# Side-chain replacements in a minibinder against an HPt domain-containing protein

The starting design was a 70-residue minibinder that laid its second and third helices against a helical surface of an HPt domain-containing protein from Janthinobacterium.

Target sequence: MQAYRHIDPAVLFQATGHDLEMFRALSQTYLDTAPAMFARVEQAVHSGATQAIVHGCHTLRGTVALLGASALVARLAELEQLVRHQGVAAPDWLAETAALLGAVEQEVCRSMLDYTGAQA

Starting binder sequence: SLHERLLDRLRRLRARASEDERDFYSRAIKDVELEGSEDAVLIQGILAMAGIFPEDDPELREIVREMEAQ

Structure prediction before any mutation:
């Protein structure tokens, strides 16, 4: 039995009404778009663009919440709060968040195989 | 219907989008067409996964709020 440490694919599957085609489509959309979404957050952090950081984190939080990625949701919320109070984020926040996103990505890939039944 | 209004607005936004943004709208449109429903939670998830911010477009924001009110 494969455990998921960073996501809960049952969250997305339930949201789709147990529709495997939609589950696969949304999982694939996440894989295709999340790197660009995070890159925009990275650019905003490096340039000190407070509103772009807030918008980027808000969107990414909504996306990863649907994956059941509670730790990543919490980390993105922390960045939003930090930016509202301090105007910038520490560089090590980006590296830690990137590592979490990488782990989430790997588990999304695995969940697509697990749910779509590669053993058909 | 709200489904049709959503698709129409997304297509109009795609028509005005820069080249690197057009693919995001195209993915959202395909996922909305596949979904076929007006479930606000799932629609917001589709938009979020495509990197589309309803807060940045008053018409999208209104459509999503109407779906929430159903």
């Amino acid at each position: 039995m494969q455990a998921y440490r960073h996501i809960d694919p049952a969250v997305l599957f339930q949201a789709t009404g147990h529709d495997l085609e939609m589950f696969r489509a949304l999982s694939q959309t996440y894989l295709d778009t999340a790197p660009a979404m995070f890159a925009r957050v990275e650019q905003a952090v490096h340039s000190g663009a407070t509103q772009a950081i807030v918008h980027g984190c808000h969107t990414l939080r909504g996306t990863v919440a649907l994956l059941g990625a509670s730790a990543l949701v919490a980390r993105l919320a922390e960045l939003e709060q930090l930016v509202r109070h301090q105007g910038v984020a520490a560089p090590d926040w980006l590296a830690e968040t990137a590592a979490l996103l990488g782990a989430v990505e790997q588990e999304v890939c695995r969940s697509m195989l697990d749910y779509t039944g590669a053993q058909a | 219907s709200l489904h049709e209004r959503l698709l129409d607005r997304l297509r109009r936004l795609r028509a005005r989008a820069s080249e690197d943004e057009r693919d995001f709208y195209s993915r959202a449109i395909k996922d909305v067409e596949l979904e076929g429903s007006e479930d606000a939670v799932l629609i917001q998830g589709i938009l979020a996964m495509a990197g589309i911010f309803p807060e940045d477009d008053p018409e999208l924001r209104e459509i999503v709020r109407e779906m929430e009110a159903q």

From binder helix 3, M49 reached into a hydrophobic cluster on the target, with L42 and I46 nearby. Helix 2 contributed F24, R27, D31 and L34, while loop residues F53 and E55 met target T59 and H58, respectively. All structures and binding effects were computed, not measured. Each mutant carried replacements in the binder and was compared with the current lead, initially the starting design.

## D31R/M49F

D31 lay against target L26 and hydrogen-bonded to target T29, while M49 nestled among target L12, L26, Y30, L66 and L67. The double mutant was predicted to bind worse. It could not be placed reliably on the target. Either a long cation or a rigid ring may have fitted poorly, but their effects could not be separated.

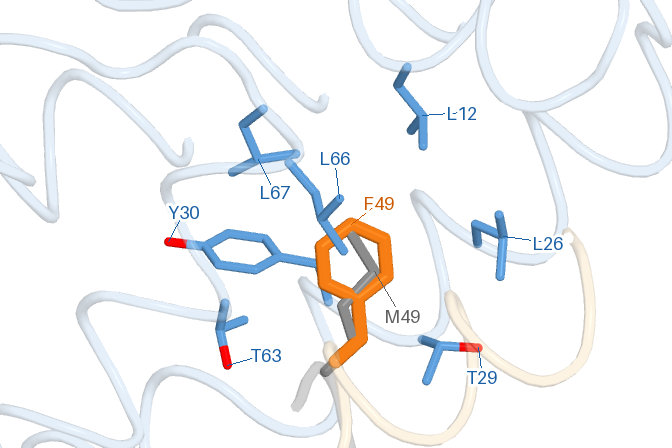
M49F among target residues including L26, Y30 and L66, with the old side chain gray, the new one orange and the target's residues blue. Throughout, dashed lines are the polar contacts of just the one model drawn; some don't hold up in repeat predictions, and the text doesn't count them.

## D39I

D39, in a binder loop, had no lasting contact with the target. Predicted affinity fell with isoleucine, and no dependable binding orientation emerged. The contacts did not explain this, although aspartate often suits turns better than a branched hydrophobic residue.

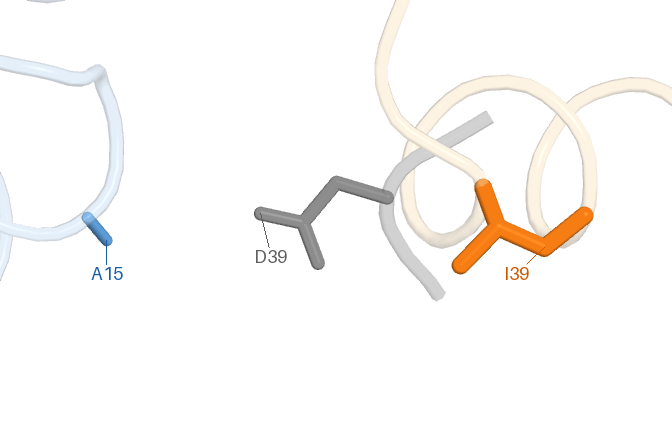
D39I near target A15, with the mutant laid onto the earlier design's pose.

## R5K

R5 sat in binder helix 1, away from the interface. Lysine was predicted to be tolerated, but was not carried forward. It too stayed clear of the target, so keeping the positive charge probably left little changed.

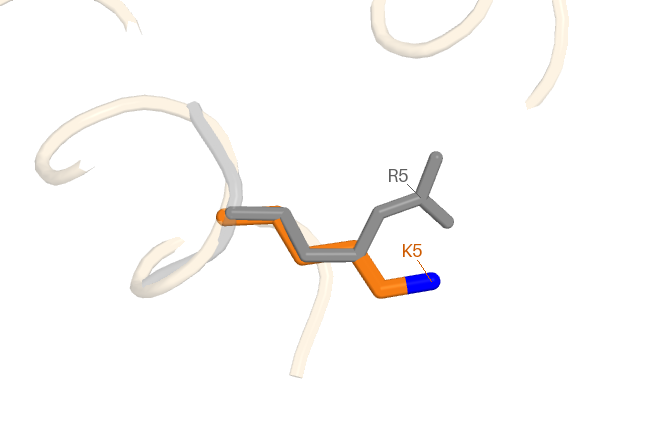
R5K, with no target residue close enough to draw.

## L42V/M49F

In helix 3, L42 rested on target T16 and M49 occupied the hydrophobic cluster. This pair came out behind in the prediction, without a well-defined complex. M49F was common to both unfavorable double mutants, which cast suspicion on the ring, though it was never tested alone.

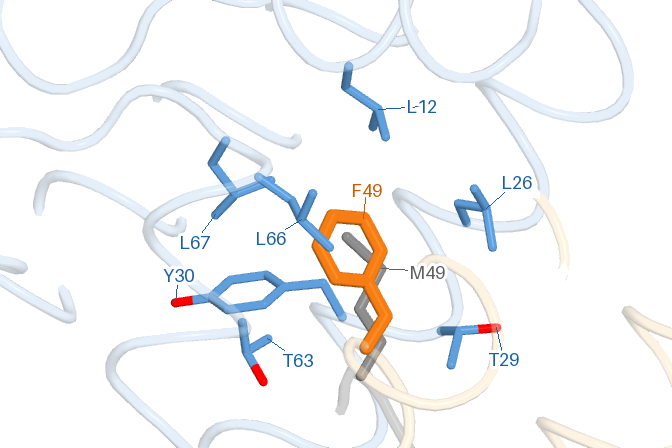
M49F among target residues including L12, Y30, L66 and L67.

## D56N

Binder loop residue D56 grazed target H55. Its replacement by asparagine was predicted to be damaging, and the binder's placement became uncertain. Because the two side chains are similar in size, the negative charge may have mattered, either to the histidine or to the loop's shape.

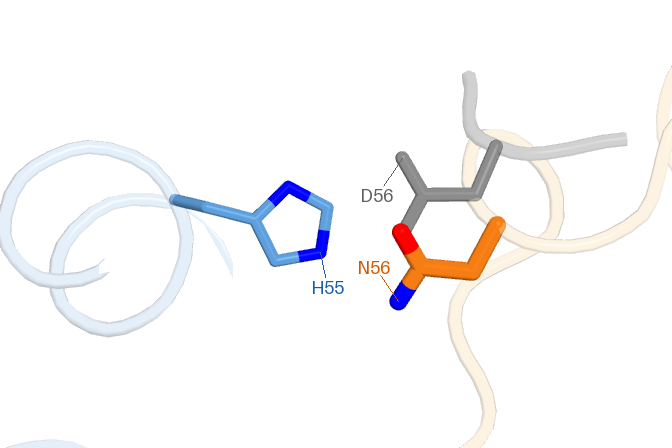
D56N beside target H55.

## G45A

G45, in helix 3, made only glancing contact with target L66. Predicted affinity rose sharply with alanine, and this mutant became the current lead. A45 lightly touched target A15, L26 and L66. Binder V41 gained contact with target A15 and binder I46 with target M22, although M49 lost target L26 and binder E35 approached the like-charged target D19. The methyl group probably filled a small gap and steadied the helix, as alanine favors helices more than glycine does.

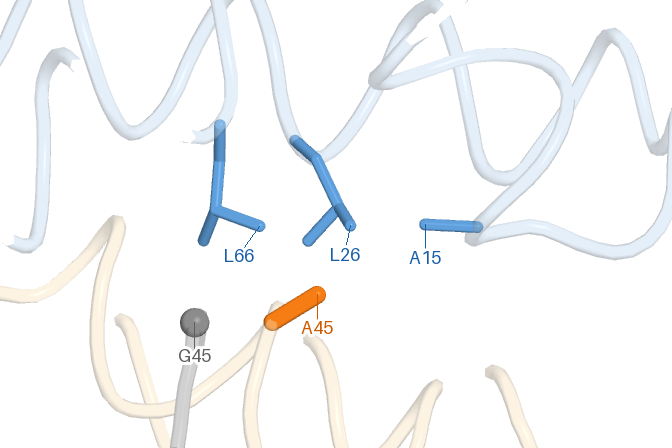
G45A with target A15, L26 and L66.

## L34E

L34, in helix 2, leaned on target E21 and M22. Glutamate left predicted affinity about the same and was not retained. E34 had no persistent partner, but binder R27 gained a hydrogen bond to target T29 and binder L42 reached target M22. Such adjustments may have offset the lost packing.

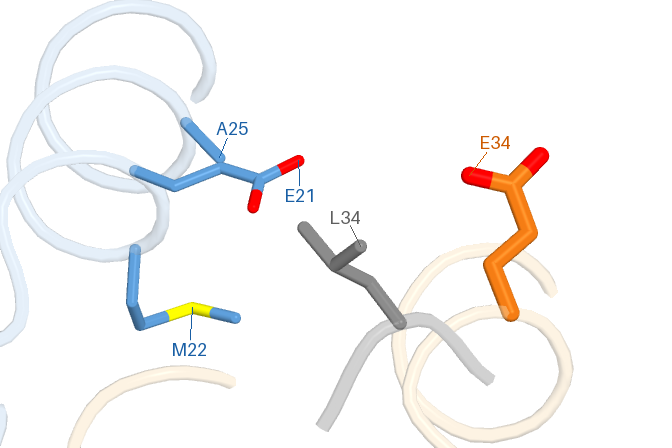
L34E with target E21, M22 and A25.

## E21W

Binder E21, in helix 2, formed a salt bridge with target R40. The tryptophan mutant was predicted to bind far worse and had no reliable docked arrangement. Loss of the charge pair was a plausible cause, as was the bulk of the indole.

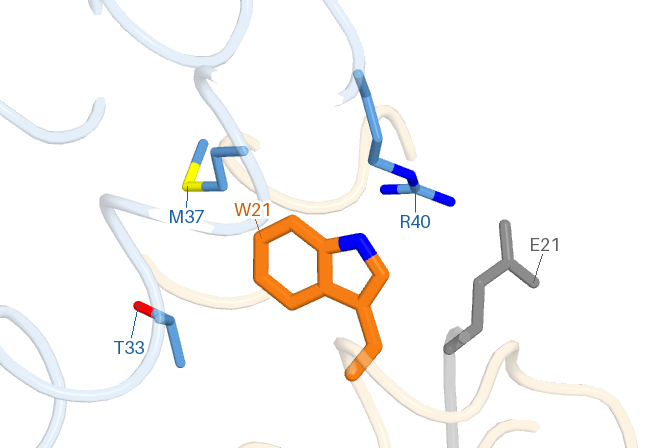
E21W near target T33, M37 and R40, with the mutant laid onto the earlier design's pose.

## F24Y

The ring of F24, in helix 2, covered target T33, A36 and R40. Adding a hydroxyl was expected to reduce affinity greatly. Y24 hydrogen-bonded to target R40 but lost target T33, and binder D56 lost its hydrogen bond to target H55. Accommodating the polar group may have drawn the ring out of its seat.

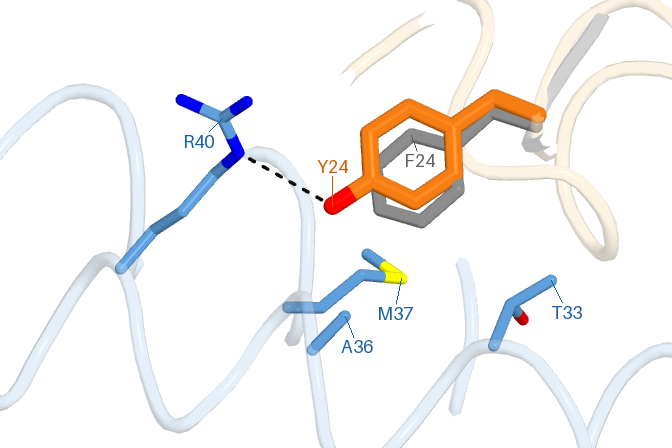
F24Y with target T33, A36, M37 and R40.

## R27K/F53D

R27, in helix 2, touched target T29 and formed a salt bridge with target D32, while loop residue F53 lay on target M37 and T59. Together the replacements were predicted to be advantageous, and both entered the current lead. K27 rested against target D32 and T33, D53 skimmed target H58 and T59, and M49 exchanged target L12 and L67 for L26 and T63. The reseated methionine may have helped, but neither replacement could be credited alone.

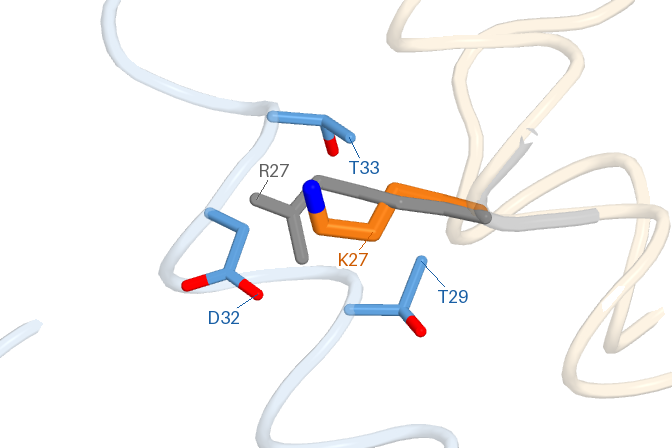
R27K with target T29, D32 and T33.

## L42Q

Binder L42 still contacted target T16. The prediction showed little difference with glutamine, so leucine stayed. Q42 kept that contact and added a hydrogen bond to the threonine's backbone, suggesting that this position could accept a polar side chain of similar reach.

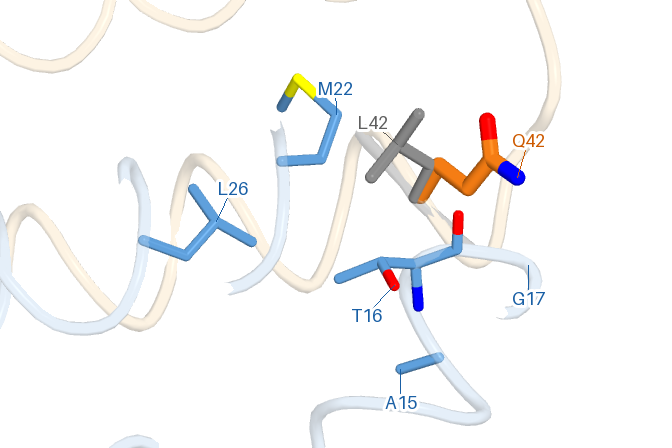
L42Q near target residues including A15, T16 and M22.

## F24W

In the current lead, F24 spanned target T33, A36, M37 and R40. With tryptophan, predicted affinity fell. W24 touched the same residues, so its contacts offered no clear explanation. M49 traded target T63 for L67, hinting that the larger ring had shifted the binder.

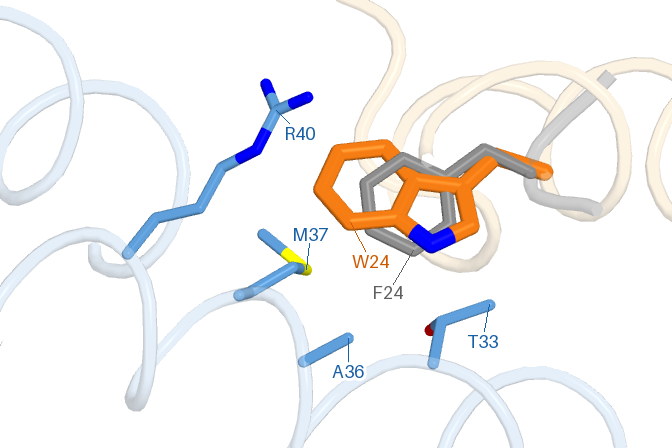
F24W with target T33, A36, M37 and R40.

## Q44A

Q44, in helix 3, had no consistent partner on the target. Alanine was predicted to be tolerated, and the current lead was unchanged. A44 just brushed target L66, while F24 lost target M37. The glutamine side chain had apparently contributed little.

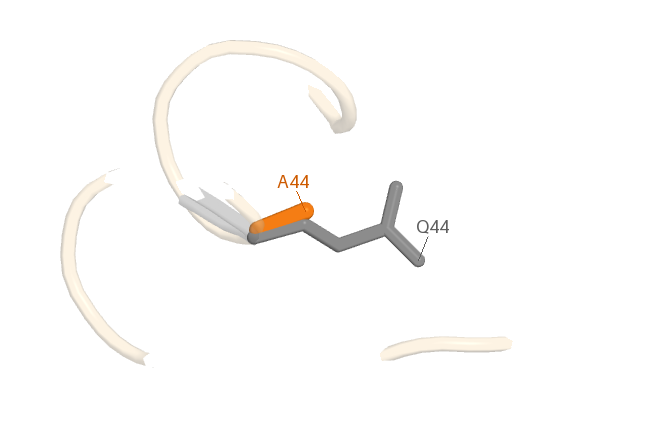
Q44A, with no target residue near enough to be shown.

## F24D/L34M

F24 covered the target patch from T33 to R40, and L34 met target E21 and M22. The mutant was predicted to bind worse. D24 formed a salt bridge with target R40, but binder E21 lost its own, and the ring's packing was gone. M34 kept leucine's partners and added target A25. Losing the ring seemed the likelier cause, although it was not isolated.

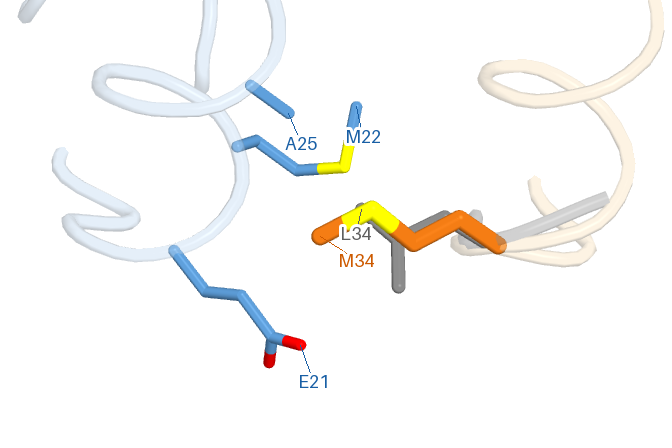
L34M with target E21, M22 and A25.

## D31L/M49A

D31 touched target L26 and hydrogen-bonded to target T29, while M49 lay among target L26, T29, Y30, T63 and L66. This mutant came out far behind in the prediction, and no trustworthy complex was obtained. Leucine cannot make aspartate's hydrogen bond and alanine cannot fill methionine's space, so either or both could have been responsible.

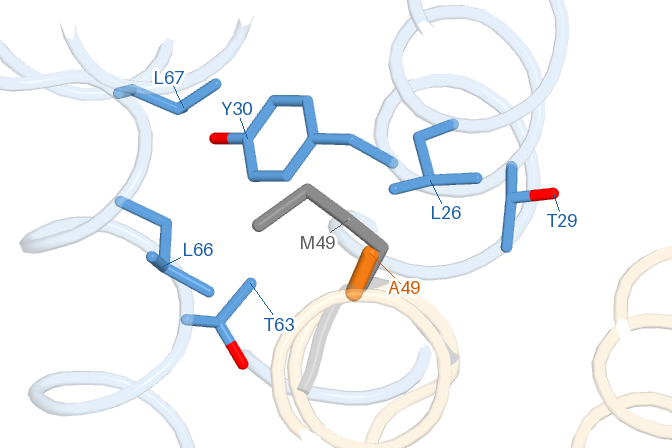
M49A near target residues including L26, Y30 and L66, with the mutant laid onto the earlier design's pose.

## A50L/D56E

A50, in helix 3, lightly contacted target T29 and T33, and D56 lay against target H55 and hydrogen-bonded to it. Enlarging both was predicted to be severely damaging. L50 pressed on target T29 and E56 kept the hydrogen bond, but binder E21, D31 and I46 lost their contacts with target R40, L26 and M22, respectively. Leucine may have wedged the surfaces apart, though the longer acid could also have contributed.

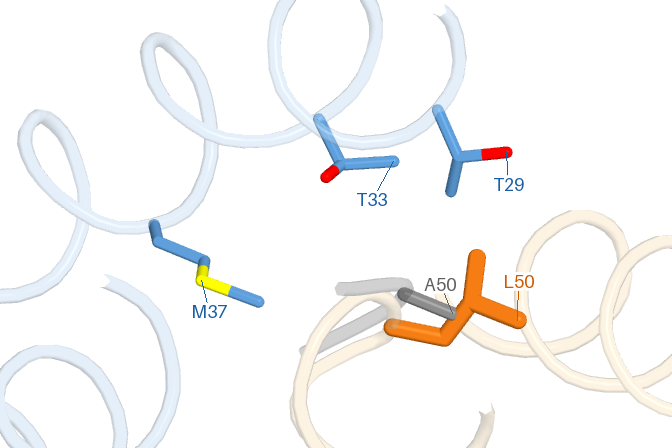
A50L with target T29, T33 and M37.

## E35A

E35, in helix 2, touched target M22 and sat close to target D19. Alanine was expected to enhance affinity and was carried forward. A35 preserved the contact with target M22 without placing one carboxylate near another, so relief of charge repulsion was the likely reason.

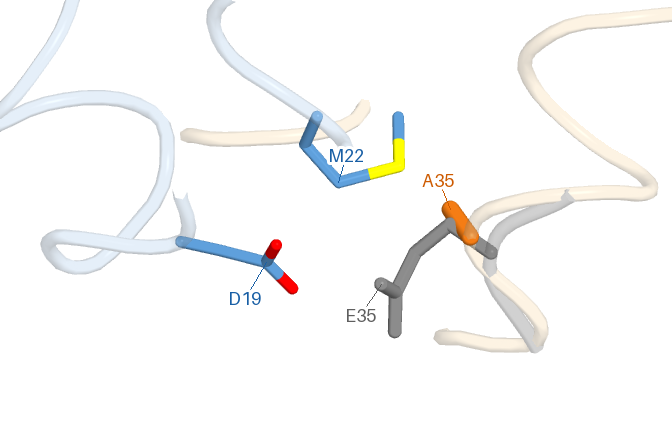
E35A with target D19 and M22.

## G45A/R27K/F53D/E35A

The best design overall combined these replacements. It was predicted to bind far better than the start, through a confidently modelled interface.

Final binder sequence: SLHERLLDRLRRLRARASEDERDFYSKAIKDVELAGSEDAVLIQAILAMAGIDPEDDPELREIVREMEAQ

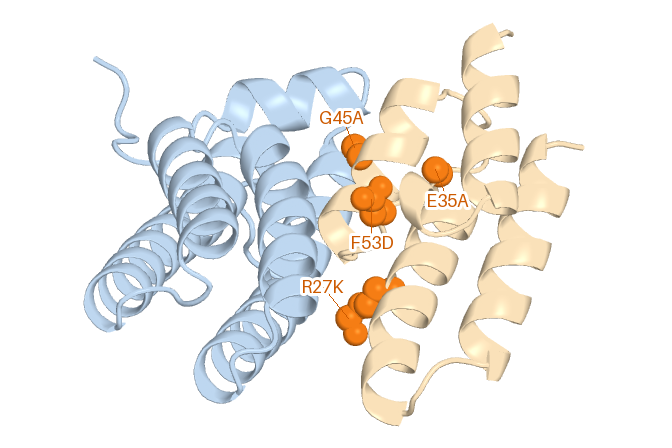
The whole final complex, with the target pale blue, the binder pale orange and side chains that differ from the start as orange spheres.

## What the predictions favor

The predictions favored a close-fitting hydrophobic center on binder helix 3. M49 lay among target L26, Y30 and L66, supported by V41, L42 and I46, while backbone hydrogen bonds joined A48 and M49 to target T63 and T33. Alanine was strongly preferred to glycine at binder position 45. On helix 2, phenylalanine at position 24 suited the target patch from T33 to R40 better than either larger aromatic.

Around this center, the favored binder placed acids beside complementary partners: D20 and E21 at target R40, D31 at target T29, and D56 at target H55. Near target D19, a small neutral residue was preferred at binder position 35. Binder positions 5, 34, 42 and 44 accepted the single replacements tried.

The predictions argued against an acid facing target D19, and against giving up binder E21, F24, D56 or even the non-contacting D39. Replacing M49 or D31, or enlarging A50, also appeared best avoided, although that evidence came only from double mutants.